The target is histidyl-tRNA synthetase from Thermocrinis.

Target sequence: MNKSQLIDKVSKEFNLDRASAKQLVECILESMVEVLMSGKRIEMRGFGVLKLKKLKGTFVKNPRNGIEFFVGERYTVRFKPSKRLLERLNEKA

Starting nanobody, numbered sequentially along its chain: ELQLVESGGGLVQAGGSLTVSCAASGRTVSYILQGWSRQAPGKERELVAGIDSKGRTLYADSVKGRFTISRDNAKNTLYLQMNSLKPEDTAMYYCAAFVYDPTSPTSYSLGFYWGQGTQVTVSG

Predicted complex (target, then binder):
Amino acid sequence: MNKSQLIDKVSKEFNLDRASAKQLVECILESMVEVLMSGKRIEMRGFGVLKLKKLKGTFVKNPRNGIEFFVGERYTVRFKPSKRLLERLNEKA
Amino acid sequence: ELQLVESGGGLVQAGGSLTVSCAASGRTVSYILQGWSRQAPGKERELVAGIDSKGRTLYADSVKGRFTISRDNAKNTLYLQMNSLKPEDTAMYYCAAFVYDPTSPTSYSLGFYWGQGTQVTVSG
């Protein structure tokens, strides 16, 4: 399911025109971005945790010619599934 | 706990006006979205109006131009001004909030809260 399909589902389930459903979905997603950019974690009970992870700069060597180049410091987002989600995925719902 | 309490419902004649209020109390939270929904007998609950943390509003097509959502941050109170009321607006009106609850200095938890509702009845 992509963002457009989620917007359509919200539009149907809440009896909203698509523009209003888009505004709702984008408000939630932008809020998540703002929290992560502030360095805070987002906890979603029964689902998992989103957190910012800083990746250290490192040298990467081309194995064919031995030339090294530096890949700078950067950020990514990690998802840690909740215990409940993992139980549902691996055994029974 | 965040608690939401609606008030201001009642009986009003068609074409009339009414304001419902939602007082929030309890712990301090960061609001993502606040809004009003309604449920008439035999119908599904529908979103009526919303307001985000930046003050941007949204409305269901059925109420656009007639209803206005607003928030008084000093009173921690959400309002729905309803004008040009129709019998079809008769419903239980619920306040709702989608929030970040701080769980530690470095973590927020997503939370969703409803009030008990306030009845609005529009007679012809």

All structures and binding changes here were predicted computationally, not measured.

## Round 1: Y59L

The starting design was the first reference. Its Tyr59, in CDR2, only grazed target Ser20. Y59L left predicted binding essentially unchanged. Leucine grazed the same residue, while binder Leu58 lost its contact with target Gln23. Tyr59 stayed.

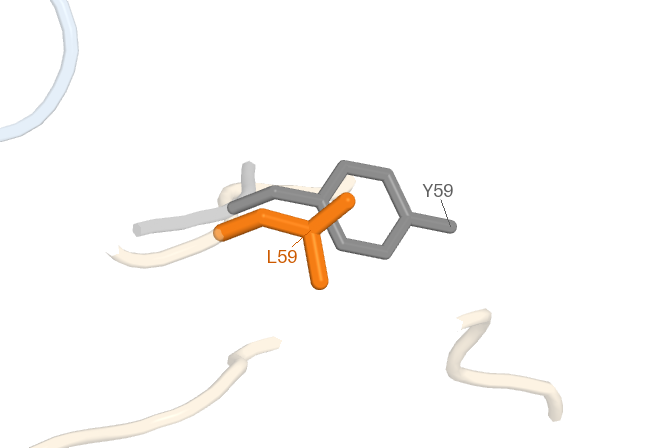
Y59L, with the old side chain gray and the new one orange; target residues, blue in the close-ups, are too distant to appear here. The close-ups each come from a single predicted structure, whose polar contacts are dashed; the text counts only contacts that most of the models share.

## Round 2: Y108G

In CDR3, Tyr108 lay against target Val35 and Lys40 and formed backbone hydrogen bonds with target Arg41 and Glu43. When Y108G was modeled, the complex was destabilized. No reliable pose emerged, but removing the ring and loosening a backbone paired with a target strand were plausible costs. Tyr108 was retained.

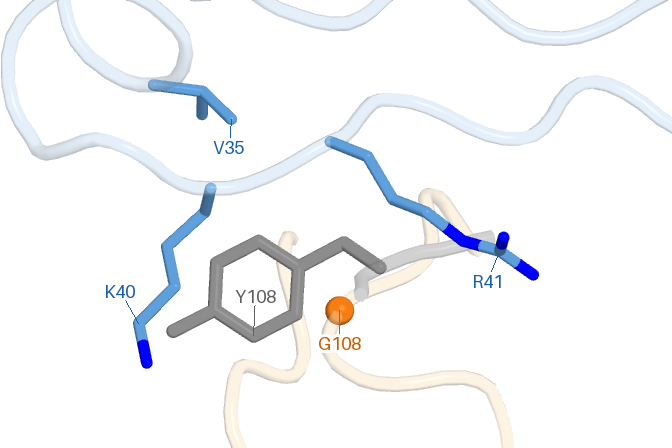
Y108G with target Val35, Lys40 and Arg41.

## Round 3: I32Y

Ile32, in CDR1, rested on Ile28 and Ser31 of a target helix. I32Y was a predicted regression from the reference and was dropped. The variant could not be placed with confidence, so crowding by the larger ring was only a possible explanation.

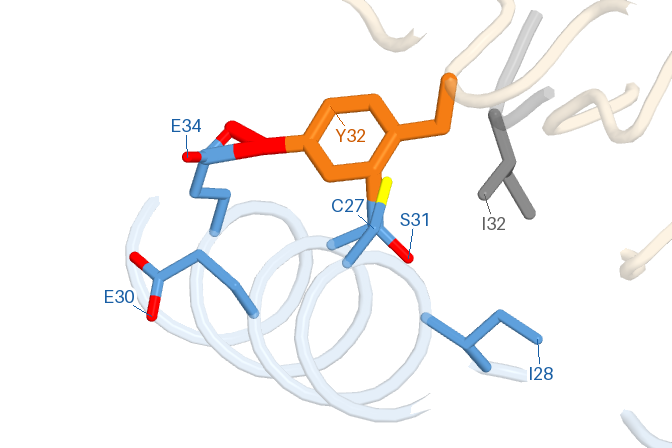
I32Y with target Cys27, Ile28, Glu30, Ser31 and Glu34.

## Round 4: S30R

Ser30, also in CDR1, had no consistent target contact. Relative to the reference, S30R made the nanobody a far better predicted binder. Arg30 formed a salt bridge with target Glu34 and leaned on target Val35, while binder Tyr100 gained a hydrogen bond to the backbone of target Met32. The long, positive side chain probably helped by reaching a negative charge that serine could not. This variant became the reference.

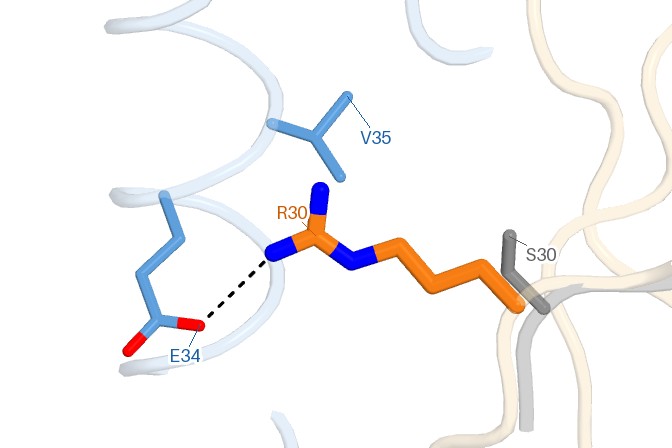
S30R with target Glu34 and Val35.

## Round 5: S107R

In the new reference, Ser107 of CDR3 hydrogen-bonded to target Glu43. Scoring S107R suggested far poorer binding, and serine was kept. There was no trustworthy structure to inspect. Although arginine can pair with glutamate, it may have been too bulky here, or repelled by nearby target Arg41.

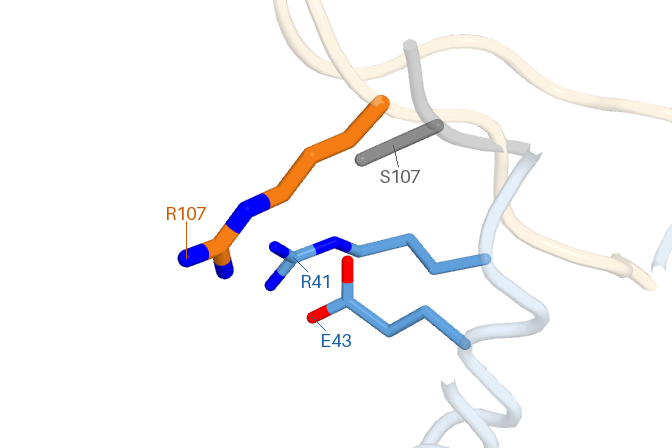
S107R with target Arg41 and Glu43.

## Round 6: R30W

R30W replaced the binder arginine that paired with target Glu34 and touched Val35. The mutation weakened predicted binding. Tryptophan lay across target Glu34, Val35 and Ser38, and binder Ser107 settled against target Glu43, but the salt bridge was gone. Complementary charge seemed to matter more here than broader contact, so Arg30 stayed.

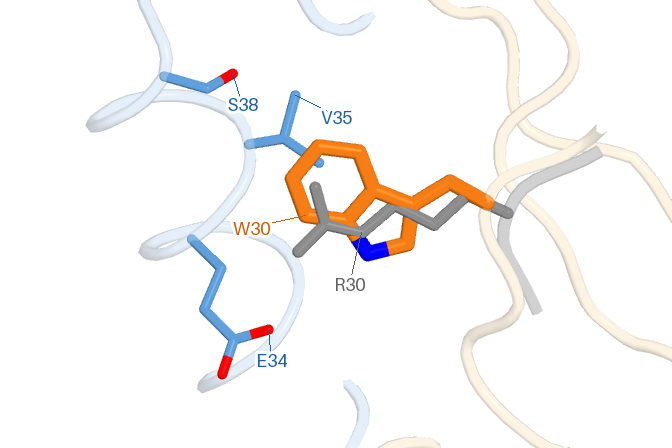
R30W with target Glu34, Val35 and Ser38.

## Round 7: L33V

Leu33, in CDR1, sat against target Leu24. When L33V was modeled, the complex was essentially unaffected. Valine still reached that leucine, suggesting that a shorter hydrophobic side chain sufficed. The reference kept Leu33.

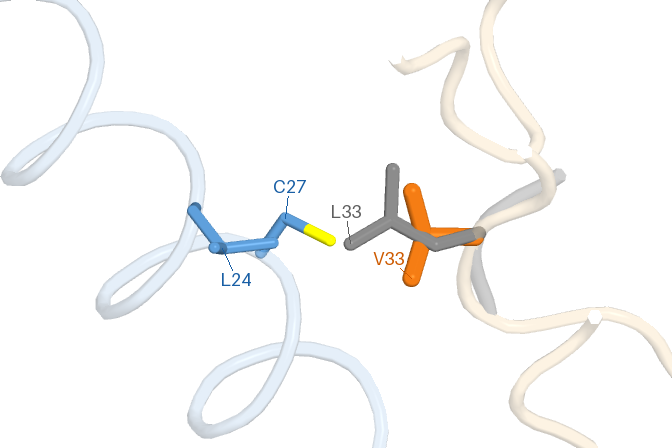
L33V with target Leu24 and Cys27.

## Round 8: G111E

Gly111, in CDR3, made no lasting contact with the target. G111E was a predicted improvement on the reference. Glu111 formed a salt bridge with Arg45, in a target loop, and this added charge pair probably explained the gain. The mutation joined S30R in the reference.

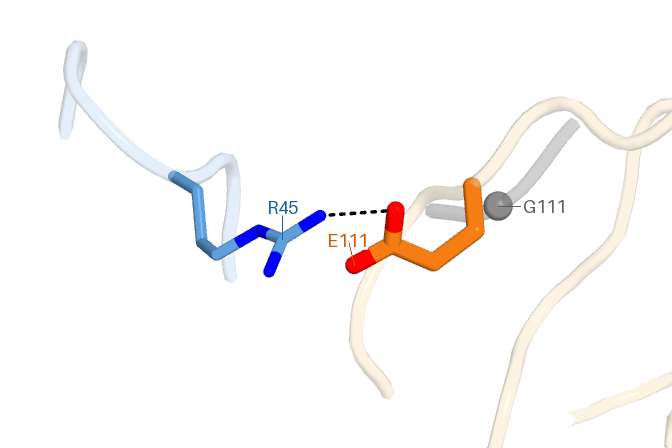
G111E with target Arg45.

## Round 9: Y59R

Binder Tyr59 now brushed target Leu16 and Ser20. Relative to the reference, Y59R gave an equivalent predicted binder and was not adopted. Arginine only skimmed Ser20 and found no acidic partner on the target.

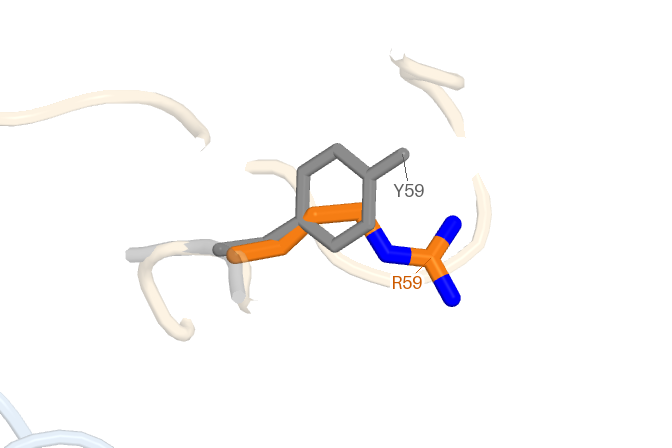
Y59R, with no target residue near enough to draw.

## Round 10: Y59K

Y59K put another positive side chain in place of the tyrosine that brushed target Leu16 and Ser20. Scoring it suggested unchanged binding. Lysine kept those faint contacts, and binder Arg30 picked up contact with target Val35, which it lacked in the current reference. Tyr59 remained.

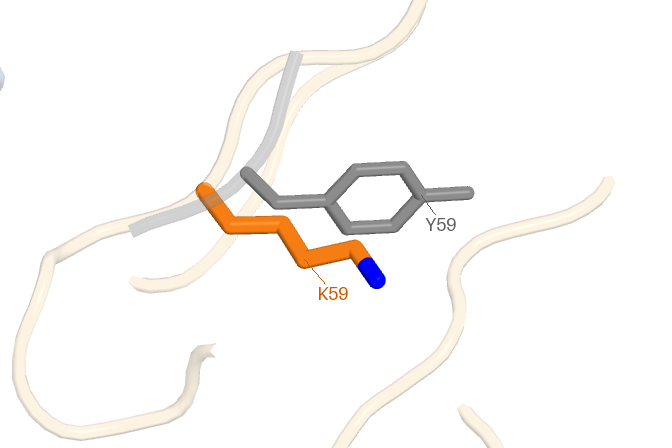
Y59K, with no target residue within drawing range.

## Round 11: Y59Q

Y59Q swapped the same lightly engaged tyrosine for a neutral, polar residue. It left predicted binding about the same. Glutamine grazed only target Leu16, and binder Arg30 again met target Val35 without evident benefit. The reference stood.

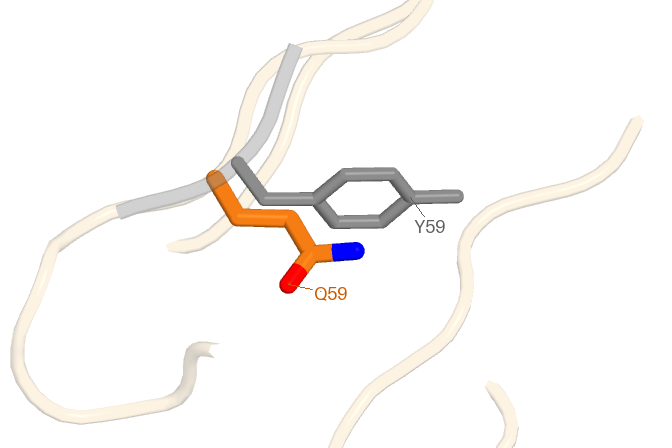
Y59Q, with no target residue close enough to show.

## Round 12: F98L

Phe98, in CDR3, pressed against Ile28 on the target helix. When F98L was modeled, the complex was stabilized. Leucine touched the same residue, so the contacts alone did not explain the gain. A smaller, branched side chain may have fitted the isoleucine better than a flat ring. F98L was carried forward with S30R and G111E.

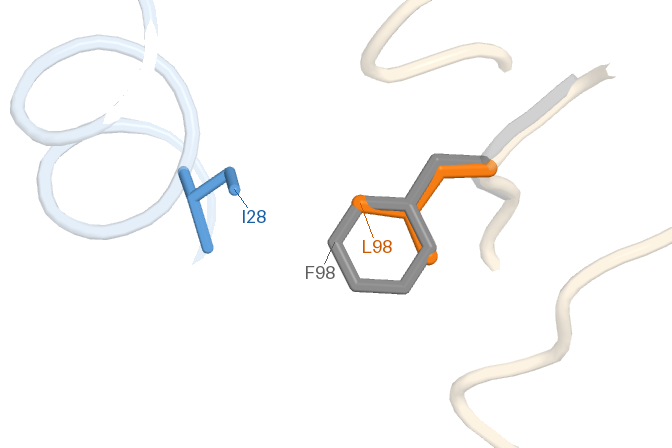
F98L with target Ile28.

## Round 13: Y100I

Tyr100, in CDR3, nestled among target Ser31, Val35 and Ile42, hydrogen-bonding to Ser31 and the backbone of target Met32. Y100I was a large predicted regression from the reference. Isoleucine kept only the Val35 contact, and binder Thr103 lost its hydrogen bond to target Glu43. The site appeared to need tyrosine's reach and hydrogen bonding as well as hydrophobicity. Tyr100 was retained.

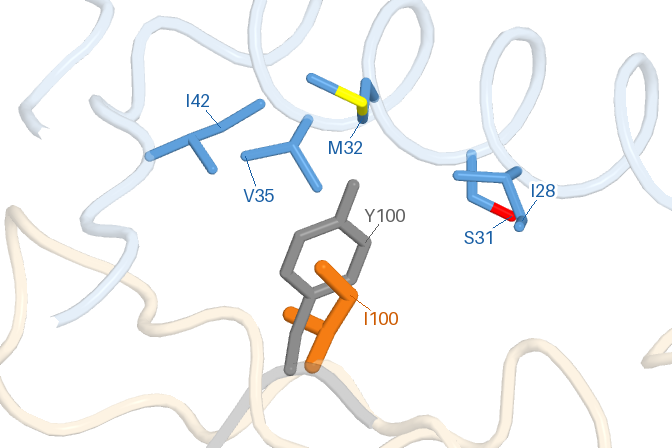
Y100I with target Ile28, Ser31, Met32, Val35 and Ile42.

## Round 14: Y59F

Y59F removed the hydroxyl from binder Tyr59, which still skimmed target Leu16 and Ser20. The variant was predicted to bind about as well as the reference and was set aside. Phenylalanine brushed only Leu16. Like the earlier substitutions here, it probably sat too far toward the edge of the interface to matter.

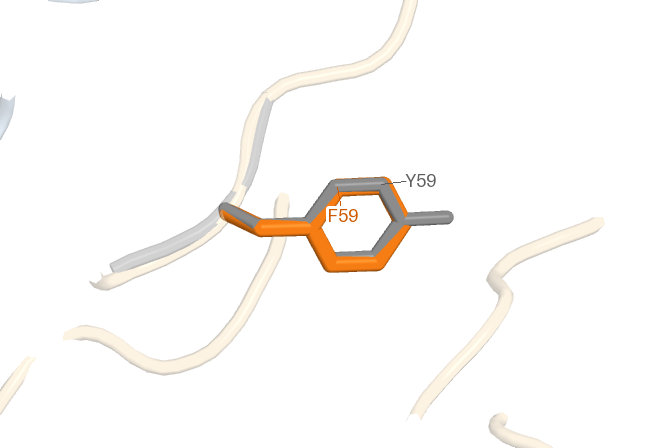
Y59F, with no target residue near enough to appear.

## Round 15: D101E

Asp101, in CDR3, had no persistent target partner. Scoring D101E suggested unchanged binding. The longer glutamate found no partner either, and binder Ser107 lost its hydrogen bond to target Glu43 at no apparent cost. Asp101 stayed.

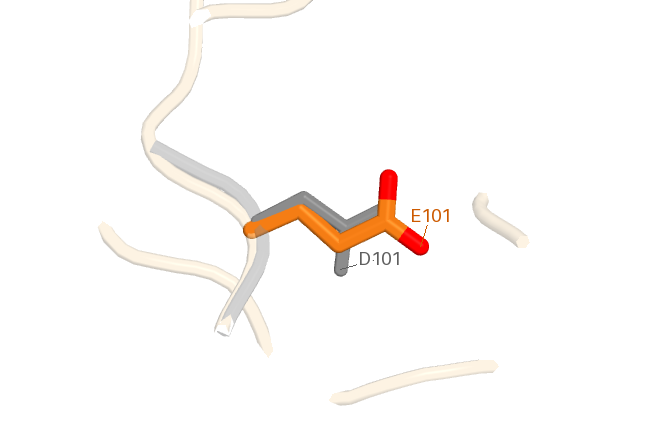
D101E, with no target residue close enough to draw.

## Round 16: Y108G

Y108G was now applied to the reference carrying S30R, G111E and F98L. Binder Tyr108 still lay against target Val35 and Lys40, its backbone paired with target Arg41 and Glu43. The mutation greatly weakened predicted binding and was rejected.

Glycine kept only the backbone pairing with Glu43. Elsewhere, binder Ile32 lost contact with target Ile28, and binder Tyr100 let go of target Ser31. New hydrogen bonds linked binder Tyr100 and Thr106 to target Arg41, and binder Ser109 met target Glu43, but these did not compensate. The shifts suggested that Tyr108 helped position the wider interface.

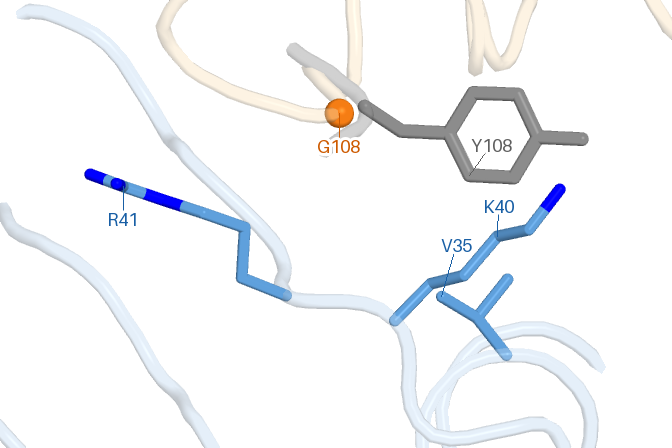
Y108G with target Val35, Lys40 and Arg41.

## The best design and what the predictions favored

The best design combined S30R, F98L and G111E. It was predicted to bind far better than the start, with moderate confidence in its modeled interface.

Final sequence: ELQLVESGGGLVQAGGSLTVSCAASGRTVRYILQGWSRQAPGKERELVAGIDSKGRTLYADSVKGRFTISRDNAKNTLYLQMNSLKPEDTAMYYCAALVYDPTSPTSYSLEFYWGQGTQVTVSG

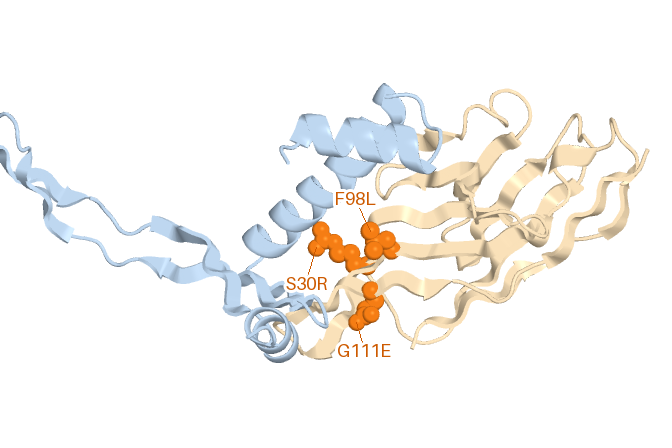
The whole final complex, with the target pale blue, the binder pale orange and the side chains that differ from the start as orange spheres.

The predictions favored a CDR3 whose backbone paired with the target strand at Arg41 and Glu43, with tyrosines at binder positions 100 and 108 and a small, polar serine at 107. Against target Leu24 and Ile28, they favored aliphatic binder residues: isoleucine at 32, leucine at 98, and either leucine or valine at 33. They also rewarded opposite charges at previously unengaged positions, with binder Arg30 facing target Glu34 and binder Glu111 facing target Arg45.

Binder position 59 was indifferent to every replacement tried, and 101 accepted either acidic residue. The changes to avoid, according to the predictions, were removing the ring at 100 or 108, placing a bulky residue such as tyrosine at 32 or arginine at 107, and trading the salt bridge at 30 for aromatic contact.